Tuning a nanobody against a peroxiredoxin

An aspartate on an acidic loop stands out at this site, where the starting nanobody meets both its side chain and its backbone. The target is a peroxiredoxin from a Nitrospinota bacterium, and the binder is a 113-residue nanobody. Every structure and binding outcome here comes from a model, and none is a measurement.

Target sequence: MSNGPTSGAQFVIFAHSGDYDRLYQVATLAVSASANGDDVRVILFFEALRRFADDDLDDTRLPASYGEEGSRIEARMKKARAHSVSDLIDTARQTGKLKLYACAAQVKFLDLSEEDLEGIVDEVISLPNFLKQTSGARTKLFI

Starting binder: DVQLVESGGGLVQPGGSLRLSCAASESISSFQRMAWYRQGPGEQRELVAVITSSGLTFYADSVKGRFTISRDNAKNMVYLLMSNLRPEDTAVYYCNRNRNGPWGQGTQVTVSS

Modelled complex:
Amino acid sequence: MSNGPTSGAQFVIFAHSGDYDRLYQVATLAVSASANGDDVRVILFFEALRRFADDDLDDTRLPASYGEEGSRIEARMKKARAHSVSDLIDTARQTGKLKLYACAAQVKFLDLSEEDLEGIVDEVISLPNFLKQTSGARTKLFI
Amino acid sequence: DVQLVESGGGLVQPGGSLRLSCAASESISSFQRMAWYRQGPGEQRELVAVITSSGLTFYADSVKGRFTISRDNAKNMVYLLMSNLRPEDTAVYYCNRNRNGPWGQGTQVTVSS
Repeated sequence: MSNGPTSGAQFVIFAHSGDYDRLYQVATLAVSASANGDDVRVILFFEALRRFADDDLDDTRLPASYGEEGSRIEARMKKARAHSVSDLIDTARQTGKLKLYACAAQVKFLDLSEEDLEGIVDEVISLPNFLKQTSGARTKLFI
Repeated sequence: DVQLVESGGGLVQPGGSLRLSCAASESISSFQRMAWYRQGPGEQRELVAVITSSGLTFYADSVKGRFTISRDNAKNMVYLLMSNLRPEDTAVYYCNRNRNGPWGQGTQVTVSS
């Protein structure tokens, strides 16, 4: 990959929410940044980690605050054949620029094993080590 | 709900080969991973092989180099090609996408002379 002016920079996402709208944003940002040639690193916490581990990313669970509009949004997404979160993550992975991490503490909190995460994340890492590896990131997002 | 049905097990001599099949009741193209597990007599269920949606594979050390997992998204099938089988491979084999079940009946593989 070329290291042009904007390519090759680290793009880091700290993902904690299991809400579908936030997971959708994590996925679309990962696709866009990886297609742009950035070194994309996503670290998973809490409900985001659980949804990846359980492979239920495409359950369109929107926040309750959407009320009745949430169902209409879901219907419109299905009618439009919008890419699912799992499809977007796959697209980002196919670029070779996406690396997924699980926070080691959260793996313990959720009672997950290495076998549960095999094929789901690329690395289980402590937060201090992750921060050290990404200290120079151009972009850091908390979603 | 997705139903997964395992087949292809049987009795085989040491050194033999078998191909297990896992038929899904609906599309598997969006599943981040599919996996084979096995449970020997009196043992805990253990992970055997994983294949991701992108085709990357991972294997337990005990089967690496002998087993090959594959998936055919068009047919909603996952396969486990087992070669150079050993008596310790005797188990009920299950396919599943994640740890949470529900688990099907599985398919029995017996390696014995």

Numbering runs sequentially along each chain, without an antibody scheme. The aspartate is target Asp55. Replaced residues always belong to the binder, and the partners they touch belong to the target. Each mutant is built from and compared with the current lead, initially the starting binder.

1. Problem: Gln32 in CDR1 hydrogen-bonds to target Asp55 and the Phe52 backbone and touches Leu57 and Ile120, while Leu56 in CDR2 has no steady partner. Is Gln32 to Arg with Leu56 to Glu predicted to be better, worse or a tie? Solution: A tie, so the lead stays. Arg32 reaches target Ser86 but loses Phe52 and Ile120 and sits near the like-charged Arg93, so gains and losses may cancel. Glu56 finds no partner.

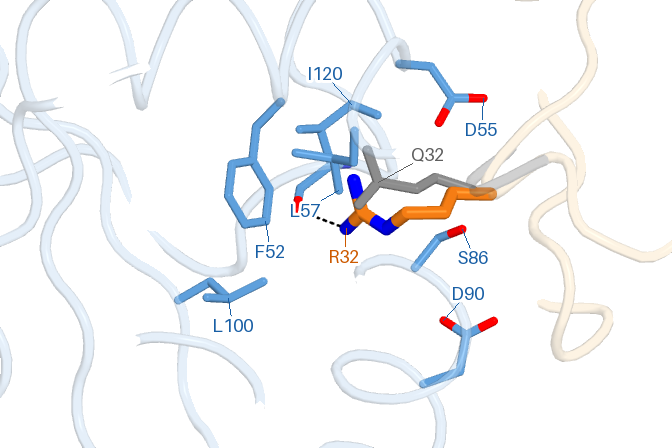
Gln32 to Arg near target Phe52, Asp55 and Ile120, with the old side chain gray, the new one orange and target residues blue. The close-ups each come from a single predicted structure, whose polar contacts are dashed; a bond that most other predictions lack is treated as absent in the text.

2. Problem: Ser29 in CDR1 makes no lasting contact, and Asn98 in CDR3 hydrogen-bonds to the target Asp54 backbone. With Ser29 to Ala, Gln32 to Arg and Asn98 to Arg, would predicted binding be poorer? Solution: Yes, poorer. The model cannot place this mutant reliably, so contacts offer no explanation.

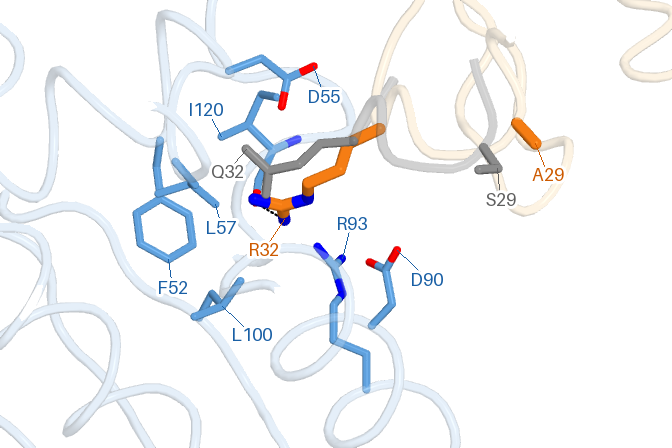
Gln32 to Arg and Ser29 to Ala near target Asp55, Asp90 and Arg93.

3. Problem: Ser54 in CDR2 also lacks a steady partner. Does Ser54 to Ile, with Gln32 to Arg and Asn98 to Arg, strengthen the predicted hold? Solution: Yes, and this becomes the current lead. Ile54 lies against Asp90, Arg93 and Gln94 on a target helix, Arg32 forms a salt bridge with Asp90, and Arg98 adds a hydrogen bond to the Asp55 backbone. Isoleucine plausibly helps by covering the carbon stems of those polar side chains, though its effect is not isolated.

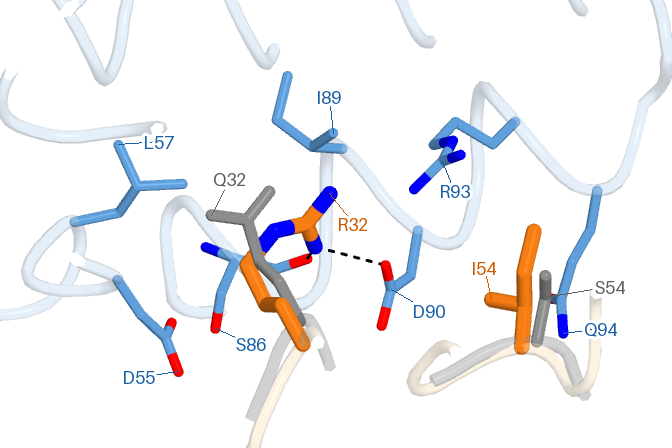
Gln32 to Arg and Ser54 to Ile near target Asp90, Arg93 and Gln94.

4. Problem: Arg32 pairs with target Asp90, while its CDR1 neighbor Arg33 hydrogen-bonds to the Glu115 and Glu118 backbones. Do Arg32 to Trp and Arg33 to Lys hurt predicted binding? Solution: Yes, greatly. Trp32 reaches target Phe52, Ile89 and Ile120 but gives up the salt bridge and the backbone hydrogen bond to Asp55. Lys33 loses Glu115. The added nonpolar contact apparently cannot repay these polar losses.

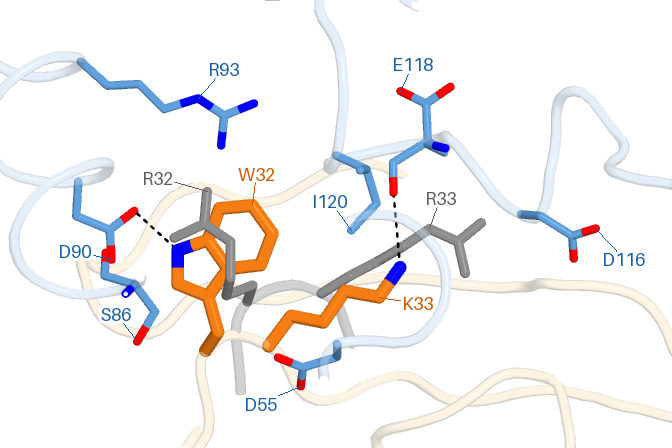
Arg32 to Trp and Arg33 to Lys near target Asp55, Asp90 and Glu118.

5. Problem: Ser30 in CDR1 grazes target Asp55, Arg32 rests against it, and Ile54 covers the helix. Are Ser30 to Ile, Arg32 to Tyr and Ile54 to Ser together expected to enhance affinity, reduce it or be neutral? Solution: They are predicted to reduce it sharply, with no dependable placement. Losing the isoleucine's helix contact may contribute.

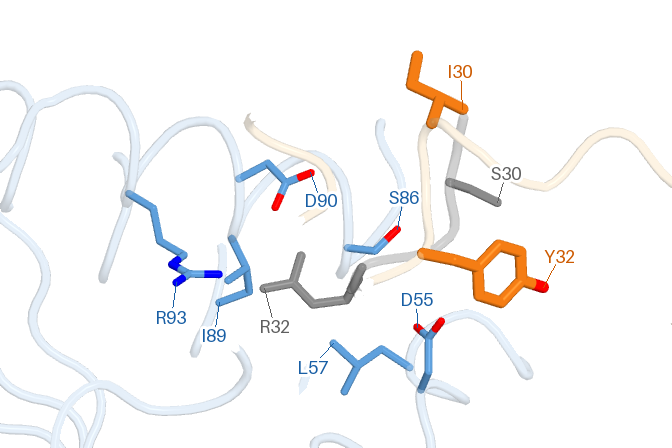
Arg32 to Tyr and Ser30 to Ile, overlaid on the lead's pose near target Asp55 and Asp90.

6. Problem: In CDR2, Thr52 touches target Gly119, and Phe58 lies over Glu118 and Gly119. Is Arg32 to Tyr with Thr52 to Gly and Phe58 to Tyr modelled as better, worse or a tie? Solution: Far worse, and the binding arrangement is uncertain. Glycine removes the side chain facing Gly119 and may loosen CDR2, but no single replacement can be blamed.

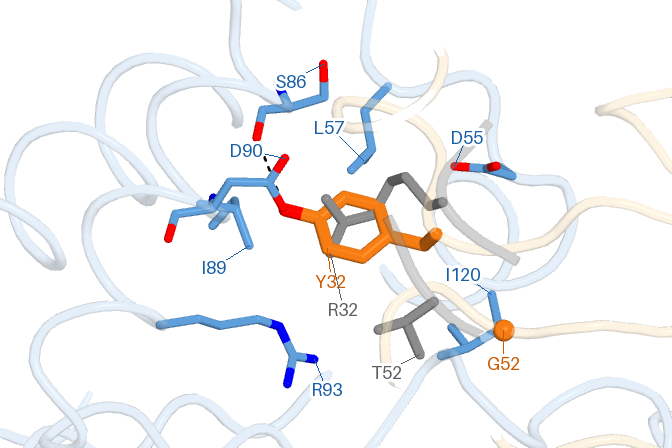
Arg32 to Tyr and Thr52 to Gly near target Asp55, Arg93 and Ile120.

7. Problem: Ser53 in CDR2 hydrogen-bonds to target Asp90, which Ile54 also touches. Suppose Ser53 to Gln and Ile54 to Tyr were present: would predicted binding be poorer? Solution: Yes, much poorer, with no trustworthy complex. Two larger side chains may crowd the helix.

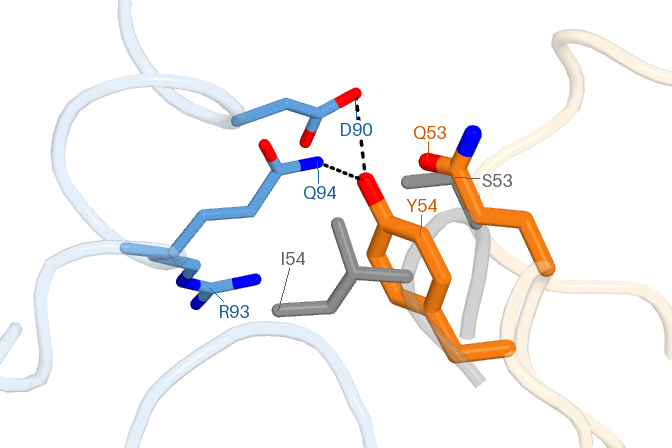
Ile54 to Tyr and Ser53 to Gln beside target Asp90, Arg93 and Gln94.

8. Problem: Val50 in CDR2 and Phe58 both touch target Glu118, while Ile54 meets the helix. Do Val50 to Ile, Ile54 to Thr and Phe58 to Ser strengthen the computed hold? Solution: No, it weakens greatly, and the model settles on no clear position. Smaller polar residues at 54 and 58 probably cover less of the target.

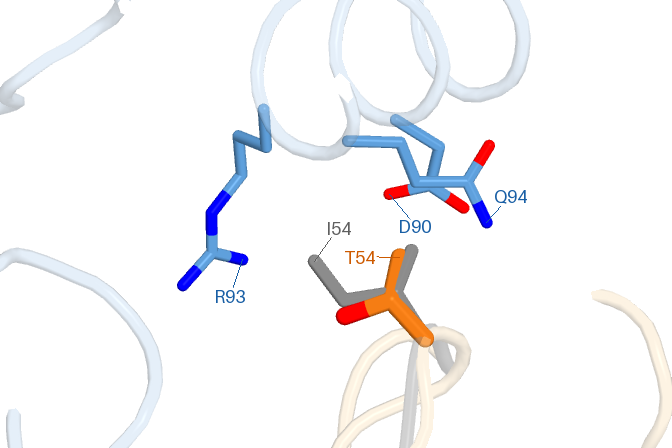
Ile54 to Thr, overlaid on the lead's pose beside target Asp90, Arg93 and Gln94.

9. Problem: Arg32 pairs with target Asp90 but sits near the positive Arg93, which Leu56 only brushes. Do Arg32 to Tyr and Leu56 to Glu hurt predicted binding? Solution: No, they help, and both enter the current lead. Tyr32 nestles among target Phe52, Leu57, Arg93 and Ile120, keeps the backbone bond to Asp55 and hydrogen-bonds to the Ile120 backbone. Glu56 forms a salt bridge with Arg93. Swapping repulsion for attraction there is a likely benefit, and the earlier Tyr32 mutants may have suffered from their other replacements.

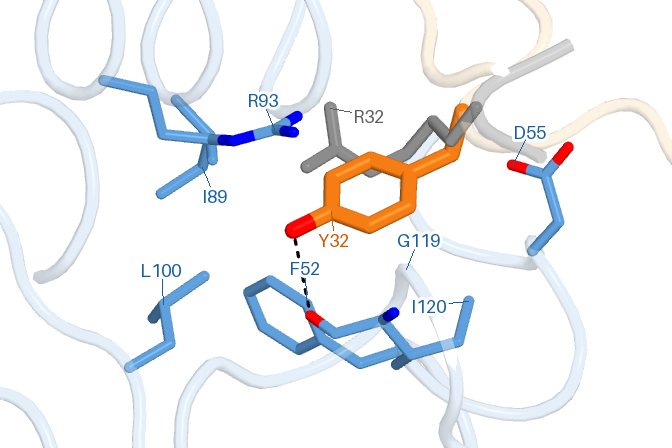
Arg32 to Tyr among target Phe52, Asp55, Arg93 and Ile120.

10. Problem: Tyr32 sits against target Leu57 and Ile120, and Ile54 against the helix. Is Tyr32 to Leu with Ile54 to Ser predicted to enhance affinity, reduce it or be neutral? Solution: The prediction is reduced affinity. Leu32 keeps most of the tyrosine's neighbors, though not its hydrogen bond to Ile120. Ser54 makes no steady contact, and binder Glu56 loses its salt bridge, so a weaker grip on the helix is a likely cause.

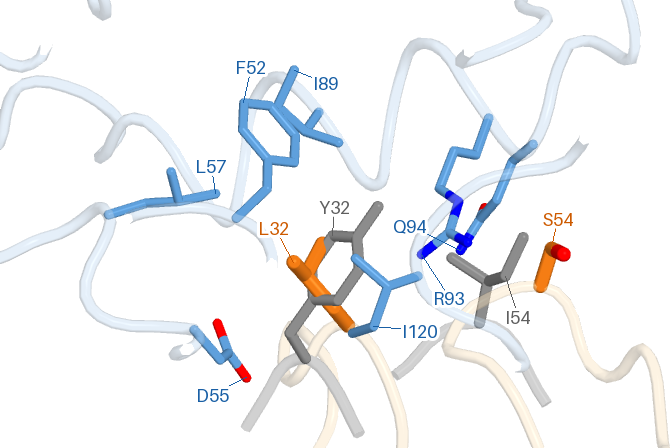
Tyr32 to Leu and Ile54 to Ser near target Leu57, Arg93, Gln94 and Ile120.

11. Problem: Tyr32 hydrogen-bonds to target Ile120, Thr52 touches Gly119, and Arg99 in CDR3 forms salt bridges with Asp54 and Asp116. Is Tyr32 to Phe with Thr52 to Ser and Arg99 to Tyr computed as better, worse or a tie? Solution: Far worse, without a reliable fit. Removing a positive charge from between two aspartates may be costly.

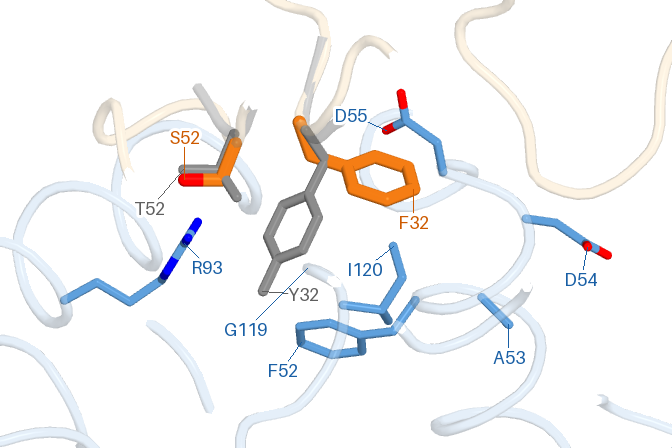
Tyr32 to Phe and Thr52 to Ser, overlaid on the lead's pose near target Phe52, Gly119 and Ile120.

12. Problem: Arg33 holds the target Glu115 and Glu118 backbones, Ile54 the helix, and Arg99 the aspartates. With Arg33 to His, Ile54 to Asn and Arg99 to Ser, would predicted binding be poorer? Solution: Yes, by a wide margin, and the placement is doubtful. Shorter, largely uncharged residues probably suit this acidic surface less well than the arginines do.

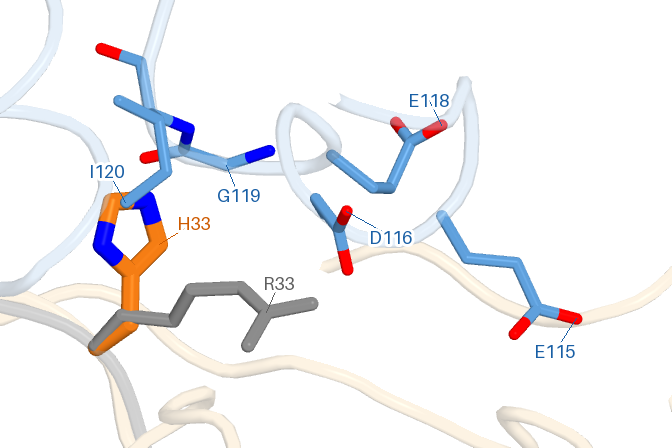
Arg33 to His, overlaid on the lead's pose near target Glu115, Asp116 and Glu118.

13. Problem: Phe31 in CDR1 skims target Asp55, Tyr32 contacts Leu57 and Ile120, and Arg98 hydrogen-bonds to the Asp54 and Asp55 backbones. Do Phe31 to Tyr, Tyr32 to Leu and Arg98 to Pro strengthen the predicted hold? Solution: Yes, and all three join the current lead. Leu32 retains target Asp55, Leu57 and Ile120, while Tyr31 and Pro98 make only glancing contact. Binder Arg33 trades the Glu115 backbone for those of Ala53 and Asp116, and Arg97 in CDR3 regains a hydrogen bond to the Asp55 backbone. Proline may stiffen CDR3 helpfully, but the new side chains' own contacts do not explain the gain.

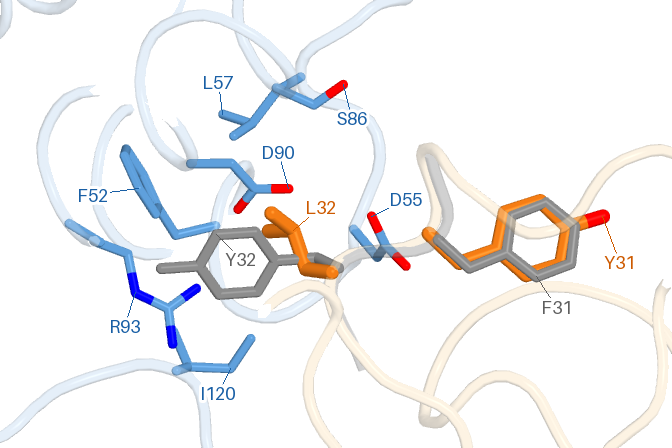
Tyr32 to Leu and Phe31 to Tyr near target Asp55, Leu57 and Ile120.

14. Problem: Ser29 just reaches target Asp90, Tyr31 grazes Asp55, and Phe58 covers Glu118 and Gly119. Do Ser29 to Ile, Tyr31 to Ser and Phe58 to His hurt modelled binding? Solution: Yes, severely, leaving the complex ill-defined. Phe58 has the most substantial contact of the three, so its loss is a reasonable suspect.

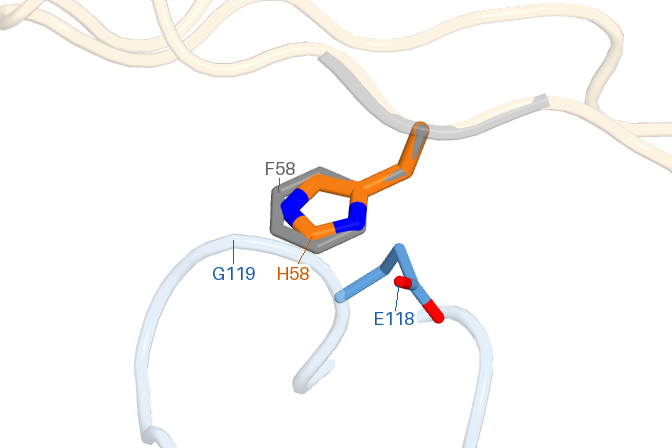
Phe58 to His, overlaid on the lead's pose beside target Glu118 and Gly119.

15. Problem: Arg33 hydrogen-bonds to the target Ala53, Asp116 and Glu118 backbones, and Ser53 to Asp90. Is Arg33 to Ser with Ser53 to Asn expected to enhance affinity, reduce it or be neutral? Solution: Predicted affinity falls steeply, and no convincing arrangement emerges. Serine is presumably too short to link both target loops as arginine does.

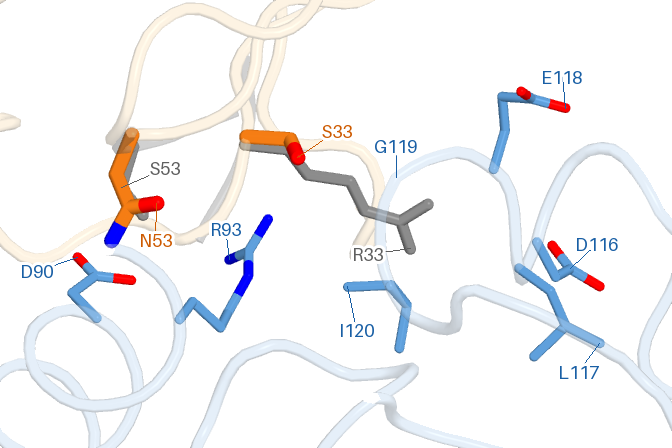
Arg33 to Ser and Ser53 to Asn, overlaid on the lead's pose near target Asp90, Asp116 and Glu118.

16. Problem: Ser53 engages target Asp90, Phe58 covers Glu118 and Gly119, and Asn100 in CDR3 hydrogen-bonds to the Asp54 and Asp55 backbones. Is Ser53 to His with Phe58 to Val and Asn100 to Ser predicted to be better, worse or a tie? Solution: Far worse, with no secure placement. Separate contact patches change together, so the cause remains open.

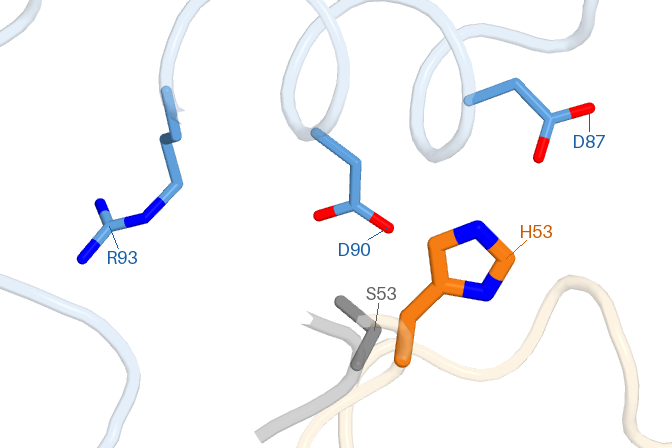
Ser53 to His near target Asp87, Asp90 and Arg93.

The best design is mutant 13, which differs from the start by Tyr31, Leu32, Ile54, Glu56 and Pro98. It is predicted to bind far better than the starting nanobody, through a confidently modelled interface.

Final binder: DVQLVESGGGLVQPGGSLRLSCAASESISSYLRMAWYRQGPGEQRELVAVITSIGETFYADSVKGRFTISRDNAKNMVYLLMSNLRPEDTAVYYCNRPRNGPWGQGTQVTVSS

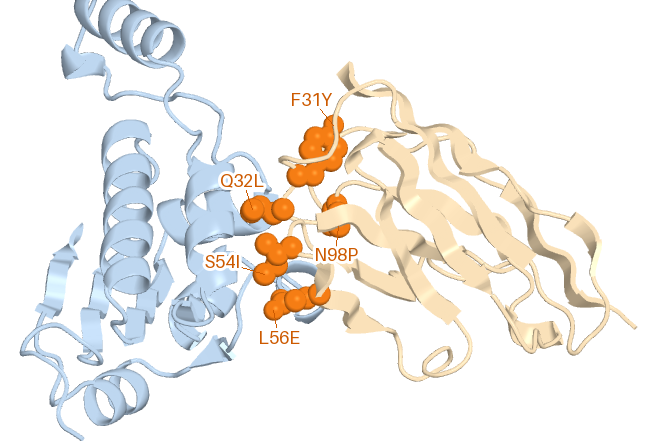
The final complex, with the target pale blue, the binder pale orange and the side chains that differ from the start as orange spheres.

The predictions favor arginines facing the target's acidic loops: binder Arg97 against Asp55, Arg99 between Asp54 and Asp116, and Arg33 reaching backbone on both loops, supported by Asn100. At binder position 32 they favor an uncharged leucine or tyrosine that touches target Leu57 and Ile120 and keeps the backbone bond to Asp55. Along the target helix they favor a small Ser53 for Asp90, a nonpolar Ile54, and an acidic Glu56 opposite Arg93. Binder Val50, Thr52 and Phe58 cover target Glu118 and Gly119, and framework Leu47 meets Glu115 and Glu118.

The predictions disfavor replacing Arg33, Arg99, Thr52 or Phe58, enlarging Ser53, putting polar residues at 54, and using tryptophan at 32. Every mutant carries several replacements, so each of these preferences is an inference from combinations.